Mutating an antibody Fv against a Sphingomonas HTH lysR-type domain-containing protein

Target, an HTH lysR-type domain-containing protein from Sphingomonas: MDTERLRAFVALAEHGHFARAAHRLNITQPGLTKRIHALEAELGGALFDRQRQPAGVTPLGRLLLPQARRILSDIDALVDDARRAAAGEIGSLAIGFGL

Starting Fv, with heavy (HC) and light (LC) chains each numbered sequentially: VH: EVQLVESGGGLVQPGGSLRLSCAASGFTISDYYIHWVRQAPGKGLEWVARIEPENGITNYADSVKGRFTISADTSKNTAYLQMNSLRAEDTAVYYCARSNEGTDSIGLDYWGQGTLVTVSS VL: DIQMTQSPSSLSASVGDRVTITCRASQDIDDLLAWYQQKPGKAPKLLIYSADTLQSGVPSRFSGSGSGTDFTLTISSLQPEDFATYYCQQGDILPITFGQGTKVEIK

Predicted starting complex, target first:
């Protein structure tokens, strides 16, 4: 499981339309479908109901969506914290964390 | 009989503008993606832009972003490429092509015959 | 961007030969690959999409294979009308990118 697949899931859930979600991610619609299918296969269940237009989120998708958003937010925050720490010091950076 | 016909190519000076047209027949453009792909003389294929005419969603190659605008008029079944601030490196044959929407296929299954754009002082 | 690298850049072969052209993507694109034929002065023509699916109206001597990063176009018995340049194209992420082309010349 990777962040590209999680971002695809969240983007499609937010936009409801494959074309708009794919546009947001700067990928093709088949590229978006590939990422969604890969995530669904990895999790063992469908995240979207494709019988509906726009595609509806399944019960599994609704369960996991808040968690997916938190994971992505935490990843973004980690990267942002690292950039700020590096930018806030001249020379060596010392971060107190248990190894 | 699916057809795409490009028009509007020609000779233009650097910094100039041209508008290309892609007239479609035998299908409704709002059911497909419409692309522009260019080929510089003696060179390979370079994707330029695409539009989903139903929703107006567009994407551009970095080399043309901010200078070129793809658009569509679904009532005329025609896509357009507005090219501004043209440079010598924009000299190419410009093709329009379609791809299927909502499938796992990426193929550009029908192409026009191309229109030549020459940017030269 | 995904870089598409074709090999060889050109080849010469005789009528009846089996011809193989390879295409490598710089990252995994699953089966989101298409092959095109282009004759001088003409637009490209779609041969194969989804790596291995033959486009309607394309002769069965053309076939495609591969998934992930390595793809192959095969012409089982080269014909005089197969003199052309061949391109692969990835359709996974934007920008859409093409290989540099493979020119096939008939001896």
């Amino acid at each position: 499981m990777d962040t590209e697949r999680l971002r695809a899931f969240v983007a499609l859930a937010e936009h409801g339309h494959f074309a708009r979600a794919a546009h947001r991610l700067n990928i093709t619609q088949p590229g978006l479908t590939k990422r969604i299918h890969a995530l669904e296969a990895e999790l063992g269940g469908a995240l979207f109901d494709r019988q509906r237009q726009p595609a509806g989120v399944t019960p599994l998708g609704r369960l996991l969506l808040p968690q997916a958003r938190r994971i992505l937010s935490d990843i973004d925050a980690l990267v942002d914290d690292a950039r700020r720490a590096a930018a806030g010091e001249i020379g060596s950076l010392a971060i107190g964390f248990g190894l | 009989e699916v057809q795409l016909v490009e028009s509007g190519g020609g000779l233009v000076q650097p910094g100039g503008s041209l508008r290309l047209s892609c007239a479609a027949s035998g299908f409704t453009i709002s059911d497909y993606y419409i692309h522009w792909v260019r080929q510089a003389p003696g060179k390979g294929l370079e994707w330029v832009a695409r539009i989903e005419p139903e929703n107006g969603i567009t994407n551009y190659a970095d080399s043309v972003k901010g200078r070129f605008t793809i658009s569509a008029d679904t009532s005329k079944n025609t896509a357009y490429l507005q090219m501004n601030s043209l440079r010598a490196e924009d000299t190419a044959v410009y093709y329009c092509a379609r791809s299927n929407e909502g499938t796992d296929s990426i193929g550009l299954d029908y192409w026009g015959q191309g229109t030549l754009v020459t940017v030269s002082s | 961007d995904i870089q598409m690298t074709q090999s060889p850049s050109s080849l010469s072969a005789s009528v009846g030969d089996r011809v193989t052209i390879t295409c490598r993507a710089s990252q995994d694109i699953d089966d989101l690959l298409a092959w095109y034929q282009q004759k001088p002065g003409k637009a490209p023509k779609l041969l194969i999409y989804s790596a291995d699916t033959l486009q309607s109206g394309v002769p069965s001597r053309f076939s495609g294979s591969g998934s992930g990063t390595d793809f192959t176009l095969t012409i089982s018995s080269l014909q005089p009308e197969d003199f052309a340049t061949y391109y692969c194209q990835q359709g996974d992420i934007l920008p859409i990118t093409f290989g540099q082309g493979t020119k096939v010349e008939i001896k």

All structures and changes in binding described here were predicted by computer, and none was measured experimentally.

1. The first design combined HC N59H and LC D92L. HC N59 had hydrogen-bonded to target H23, while LC D92, in CDR-L3, had made backbone hydrogen bonds to target T28 and salt bridges to target K34 and R35. The pair was predicted to impair binding. No reliable complex emerged, and neither mutation could be blamed individually.

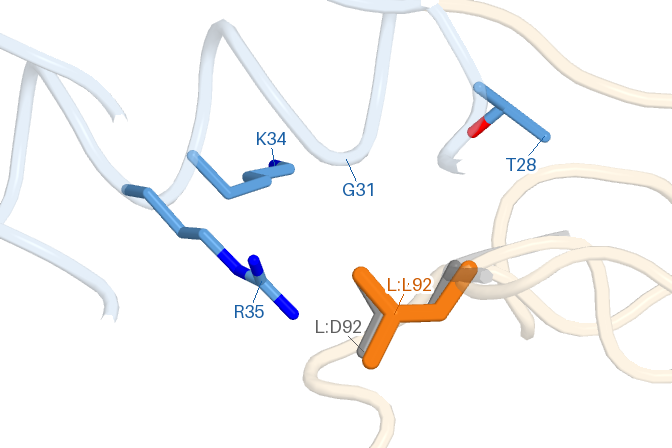
LC D92L is shown with the old side chain in gray, the new one in orange, and target T28, G31, K34 and R35 in blue. Each close-up shows one of several predicted models, with close polar atoms joined by dashes; a bond that most other predictions lack is treated as absent in the text.

2. HC D104M changed a CDR-H3 residue that grazed target P30 and T33, and LC D92E lengthened the acid paired with target K34 and R35. This design was predicted to bind worse than the parent, still the starting Fv. Its placement was uncertain. Glutamate kept the charge, so geometry may have mattered, but the methionine could equally have been responsible.

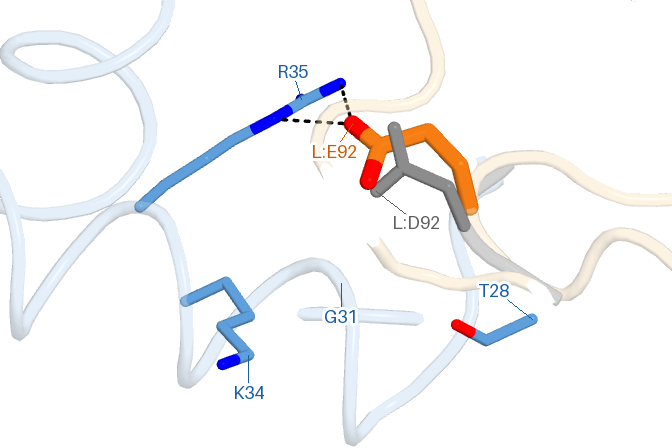
LC D92E is shown with target T28, G31, K34 and R35.

3. LC D92L alone replaced the carboxylate facing target K34 and R35 with a hydrophobic group. Predicted binding was worse. There was no dependable structure to inspect, but leucine cannot form salt bridges, and their loss was the likely cost.

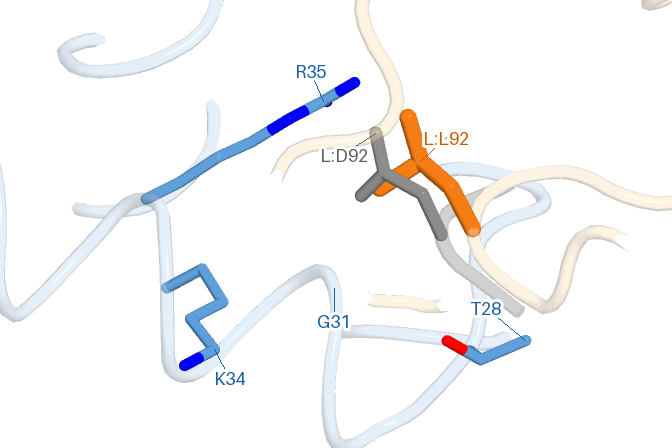
LC D92L appears beside target T28, G31, K34 and R35.

4. HC I106G removed a CDR-H3 side chain that rested against target P30. The mutation was predicted to impair binding, and the Fv could not be placed with confidence. Glycine probably gave up nonpolar contact with the proline ring and may also have loosened the loop.

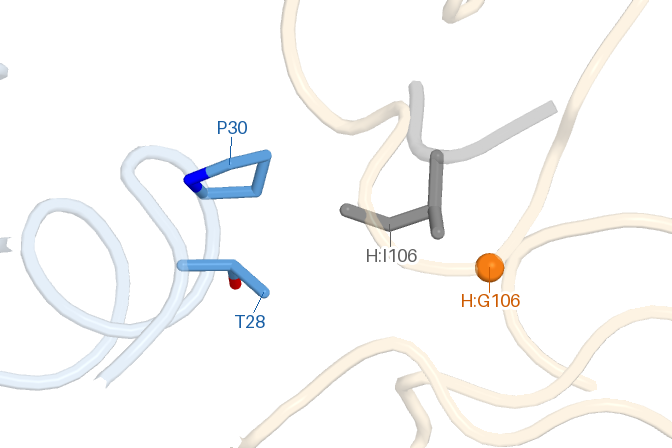
HC I106G is shown with target T28 and P30.

5. In CDR-H2, HC N55E put an acid where asparagine had only brushed target R20. The design was predicted to bind better and became the parent. The glutamate formed a salt bridge with target R20, and both packed against and hydrogen-bonded to target H17. Its extra reach and negative charge plausibly made a marginal contact useful.

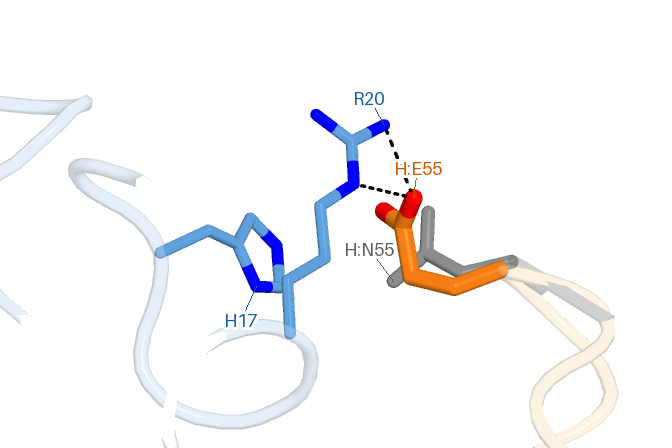
HC N55E is drawn with target H17 and R20.

6. LC I29W enlarged a CDR-L1 residue that had no consistent contact with the target. Binding was predicted to be much worse, and no convincing complex was obtained. This position usually points inward to support the loop, so tryptophan may have displaced the neighbors that met target K34.

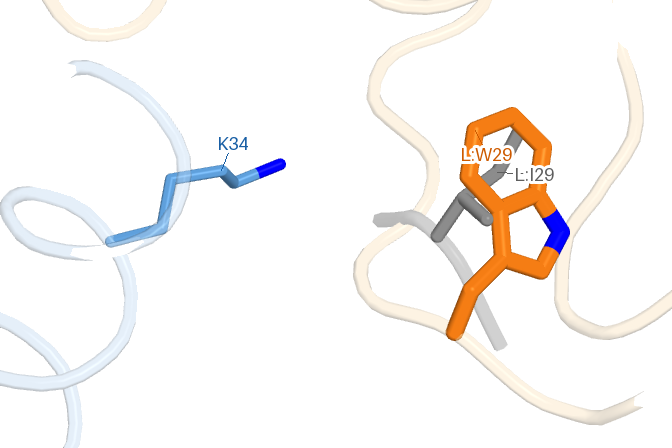
LC I29W is shown with target K34.

7. LC G91R added a long, basic side chain to a residue whose backbone hydrogen-bonded to target T28. Predicted binding was essentially unchanged, and the mutation was not kept. The hydrogen bond survived, and HC S105 gained packing against target P30. A contact made through the main chain presumably depended little on this side chain.

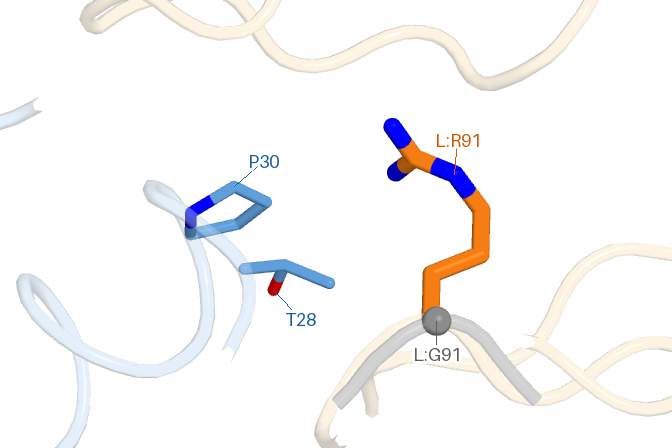
LC G91R appears with target T28 and P30.

8. LC D30Y and LC L32F brought two aromatic rings into CDR-L1. In the parent, the aspartate lightly touched target K34, and the leucine lay against target P30 and K34. Together they were predicted to impair binding severely. Crowding or the loss of an acid near the lysine could have contributed, but the modelled arrangement was too uncertain to say.

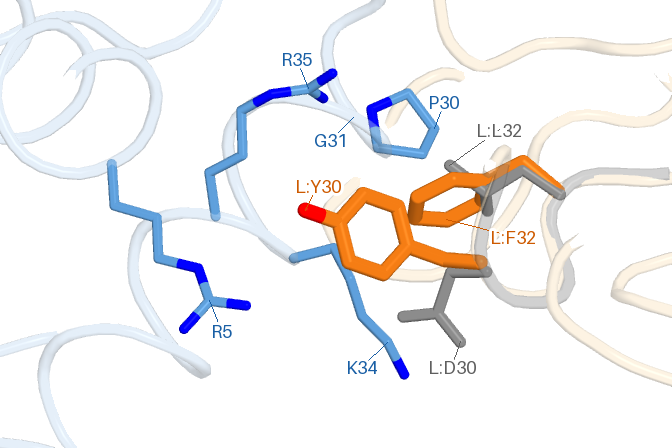
LC L32F and LC D30Y are shown with target R5, P30, G31, K34 and R35.

9. LC L32K exchanged the leucine contacting target P30 and K34 for a flexible, positively charged residue. The design was predicted to bind far worse. No reliable new contacts could be read, though lysine probably fitted the proline less well and may have repelled target K34.

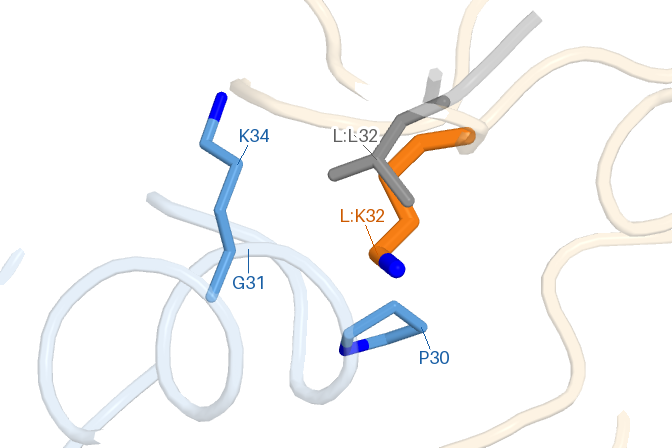
LC L32K is drawn beside target P30, G31 and K34.

10. HC I57F changed the CDR-H2 residue lying against target A19, R20 and H23. It was predicted to improve binding and joined HC N55E in the parent. Phenylalanine met the same residues, perhaps covering that helix face more fully. Nearby, HC R50 gained a hydrogen bond to the backbone of target I27, the HC T58 backbone gained one to target H23, and HC N59 switched its bond from target H23 to N26. Some of the benefit may therefore have been indirect.

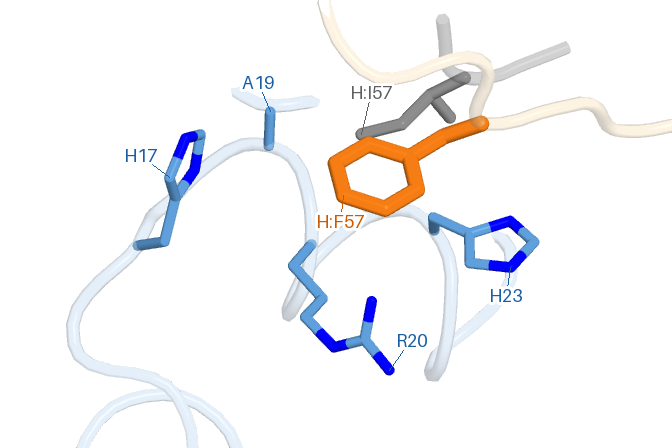
HC I57F is shown with target H17, A19, R20 and H23.

11. HC T103Y, at a residue that skimmed target P30, was paired with LC L32F, at the leucine against target P30 and K34. Predicted binding was much worse, with no well-defined complex. LC L32F had now appeared in two large predicted losses, which cast suspicion on it, although neither design isolated it.

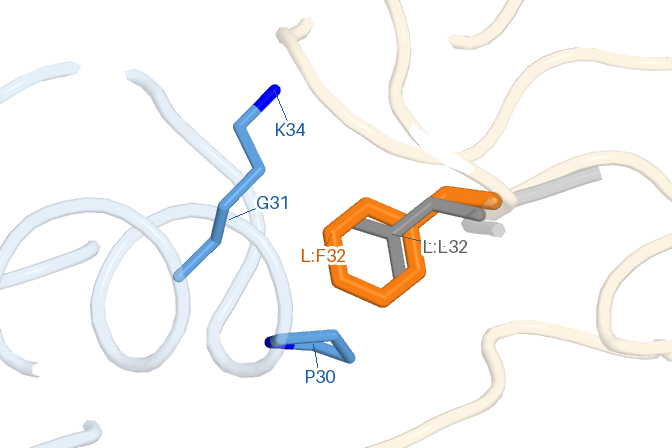
LC L32F appears with target P30, G31 and K34.

12. HC S105Y placed a ring where serine had made only glancing contact with target P30. The design was predicted to bind about as well as the parent, which was retained. Tyrosine packed against the proline, and HC T103 settled against target T33. The contacts did not explain why this added packing brought no gain.

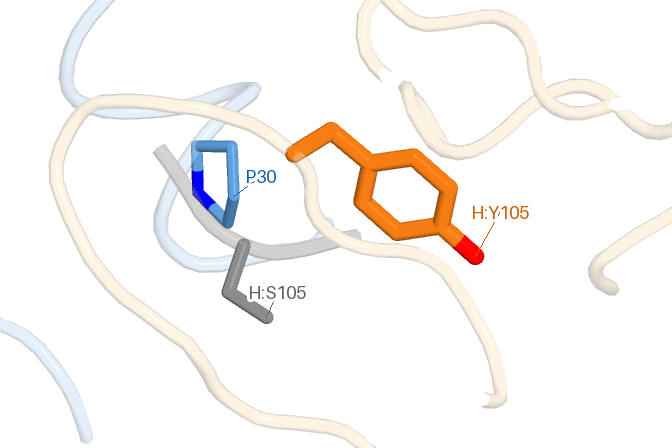
HC S105Y is shown with target P30.

13. LC D92H substituted an imidazole for the carboxylate that bridged target K34 and R35. This was predicted to impair binding. Histidine kept the backbone bonds to target T28, packed against target G31 and hydrogen-bonded to target R35, but both salt bridges disappeared. So did the hydrogen bonds from HC R50, T58 and N59 to the target. A largely neutral polar group apparently could not replace the charge.

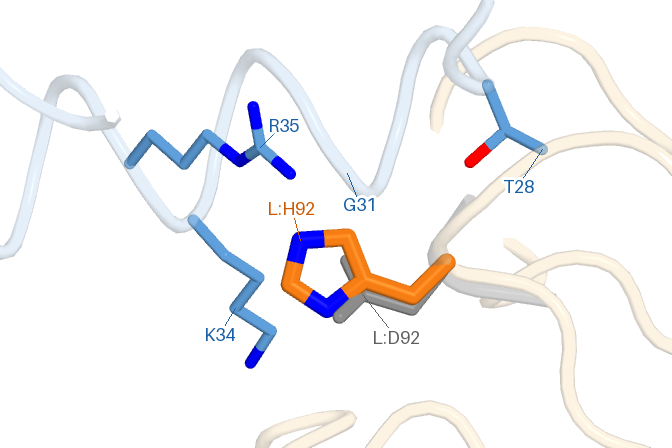
LC D92H is drawn with target T28, G31, K34 and R35.

14. LC D92G removed the side chain paired with target K34 and R35 altogether. The design was predicted to bind worse. The backbone bonds to target T28 persisted and LC L94 gained packing there, but the salt bridges and the same HC hydrogen bonds were lost. This suggested that the aspartate contributed more than its backbone.

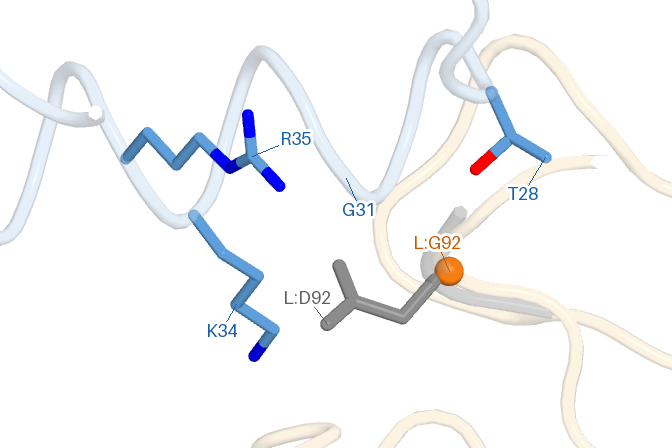
LC D92G is shown with target T28, G31, K34 and R35.

15. LC L32D put an acid in place of the leucine against target P30 and K34. Predicted binding was far worse. Aspartate still packed against target K34 and added a salt bridge to it, but lost the packing with target P30, while LC L94 lost a backbone hydrogen bond to target N26. Nonpolar cover of the proline seemed to be worth more than another ion pair.

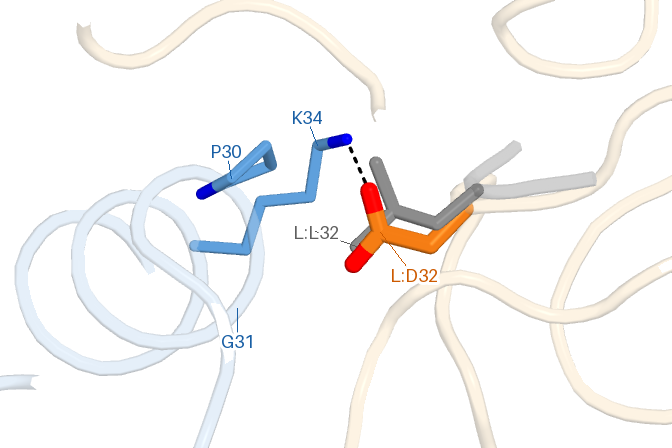
LC L32D appears beside target P30, G31 and K34.

16. LC L32A shortened the same side chain at target P30 and K34 while keeping it nonpolar. The mutation was predicted to impair binding greatly and left the Fv's position unresolved. A methyl group was probably too small to span both target residues.

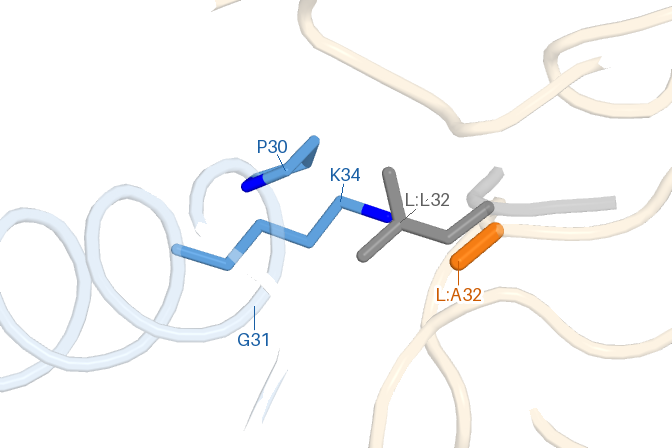
LC L32A is shown with target P30, G31 and K34.

17. HC G102N was combined with LC L94I. The glycine had no stable target contact, whereas the leucine hydrogen-bonded through its backbone to target N26 and lay against target N26 and I27. The design was predicted to bind better, and both mutations were carried forward. Isoleucine preserved those contacts, asparagine just reached target Q29, and HC T58 lost its bond to target H23. These changes offered no clear explanation, and neither mutation could be credited alone.

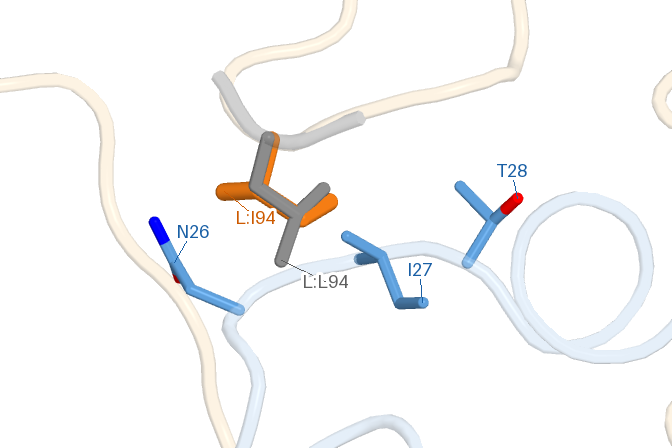
LC L94I is drawn with target N26, I27 and T28.

18. HC T58N and HC N59L altered adjacent CDR-H2 residues. Both had lightly touched target H23, and HC N59 had also grazed target N26. The pair was predicted to bind much worse and was dropped. HC N58 stayed in marginal contact with target H23, while HC L59 packed against it. Lost polarity or a shifted loop may have mattered, but the contacts did not account for so large an effect.

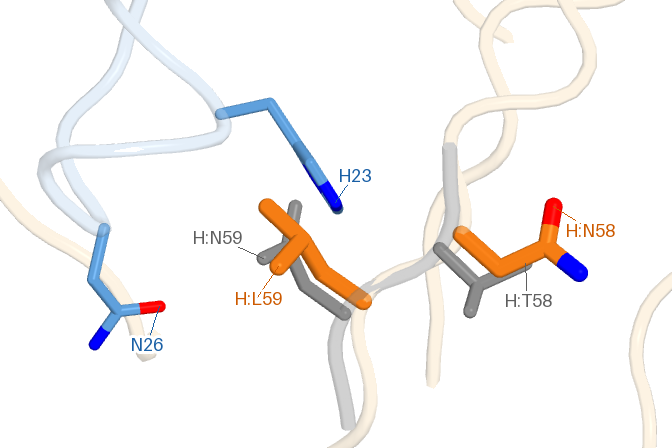
HC N59L and HC T58N are shown with target H23 and N26.

The best Fv was design 17, carrying HC N55E, HC I57F, HC G102N and LC L94I. It was predicted to bind far better than the starting Fv, with moderate confidence in the modelled interface.

Final sequence: VH: EVQLVESGGGLVQPGGSLRLSCAASGFTISDYYIHWVRQAPGKGLEWVARIEPEEGFTNYADSVKGRFTISADTSKNTAYLQMNSLRAEDTAVYYCARSNENTDSIGLDYWGQGTLVTVSS VL: DIQMTQSPSSLSASVGDRVTITCRASQDIDDLLAWYQQKPGKAPKLLIYSADTLQSGVPSRFSGSGSGTDFTLTISSLQPEDFATYYCQQGDIIPITFGQGTKVEIK

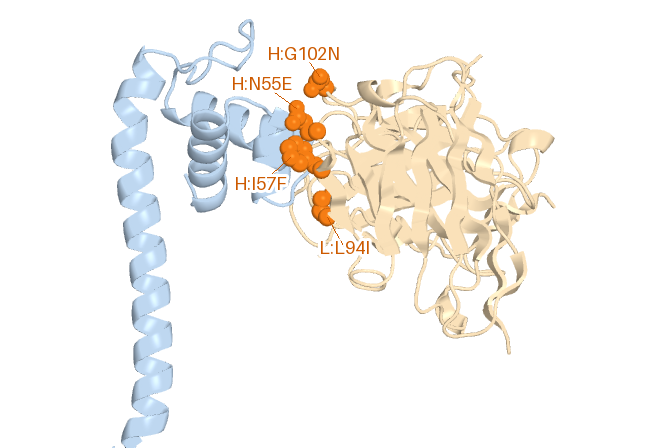
The whole final complex is shown with the target in pale blue, the Fv in pale orange, and side chains that differ from the start as orange spheres.

Overall, the predictions favored a binder that held the target's N26 to T28 loop largely through backbone hydrogen bonds from LC G91, D92 and I94, with LC I93 and I94 against target I27. HC R50 and Y33 added hydrogen bonds to target I27 and Q29, respectively, and LC D28 and D30 met target K34. At LC 92, they favored aspartate facing target K34 and R35 over every uncharged replacement tried. Target P30 was best served by the aliphatic side chains of LC L32 and HC I106. Near target R20, they favored an aromatic ring at HC 57 and glutamate at HC 55, although that salt bridge was not among the final model's main contacts. HC G102N and LC L94I were supported only as a pair.

The predictions argued against charging or shrinking LC L32, removing the HC I106 side chain, or putting tryptophan at LC 29. They also disfavored the combinations containing LC L32F and the paired change at HC 58 and 59. An added salt bridge or packing contact did not guarantee better predicted binding, particularly when it displaced an existing interaction.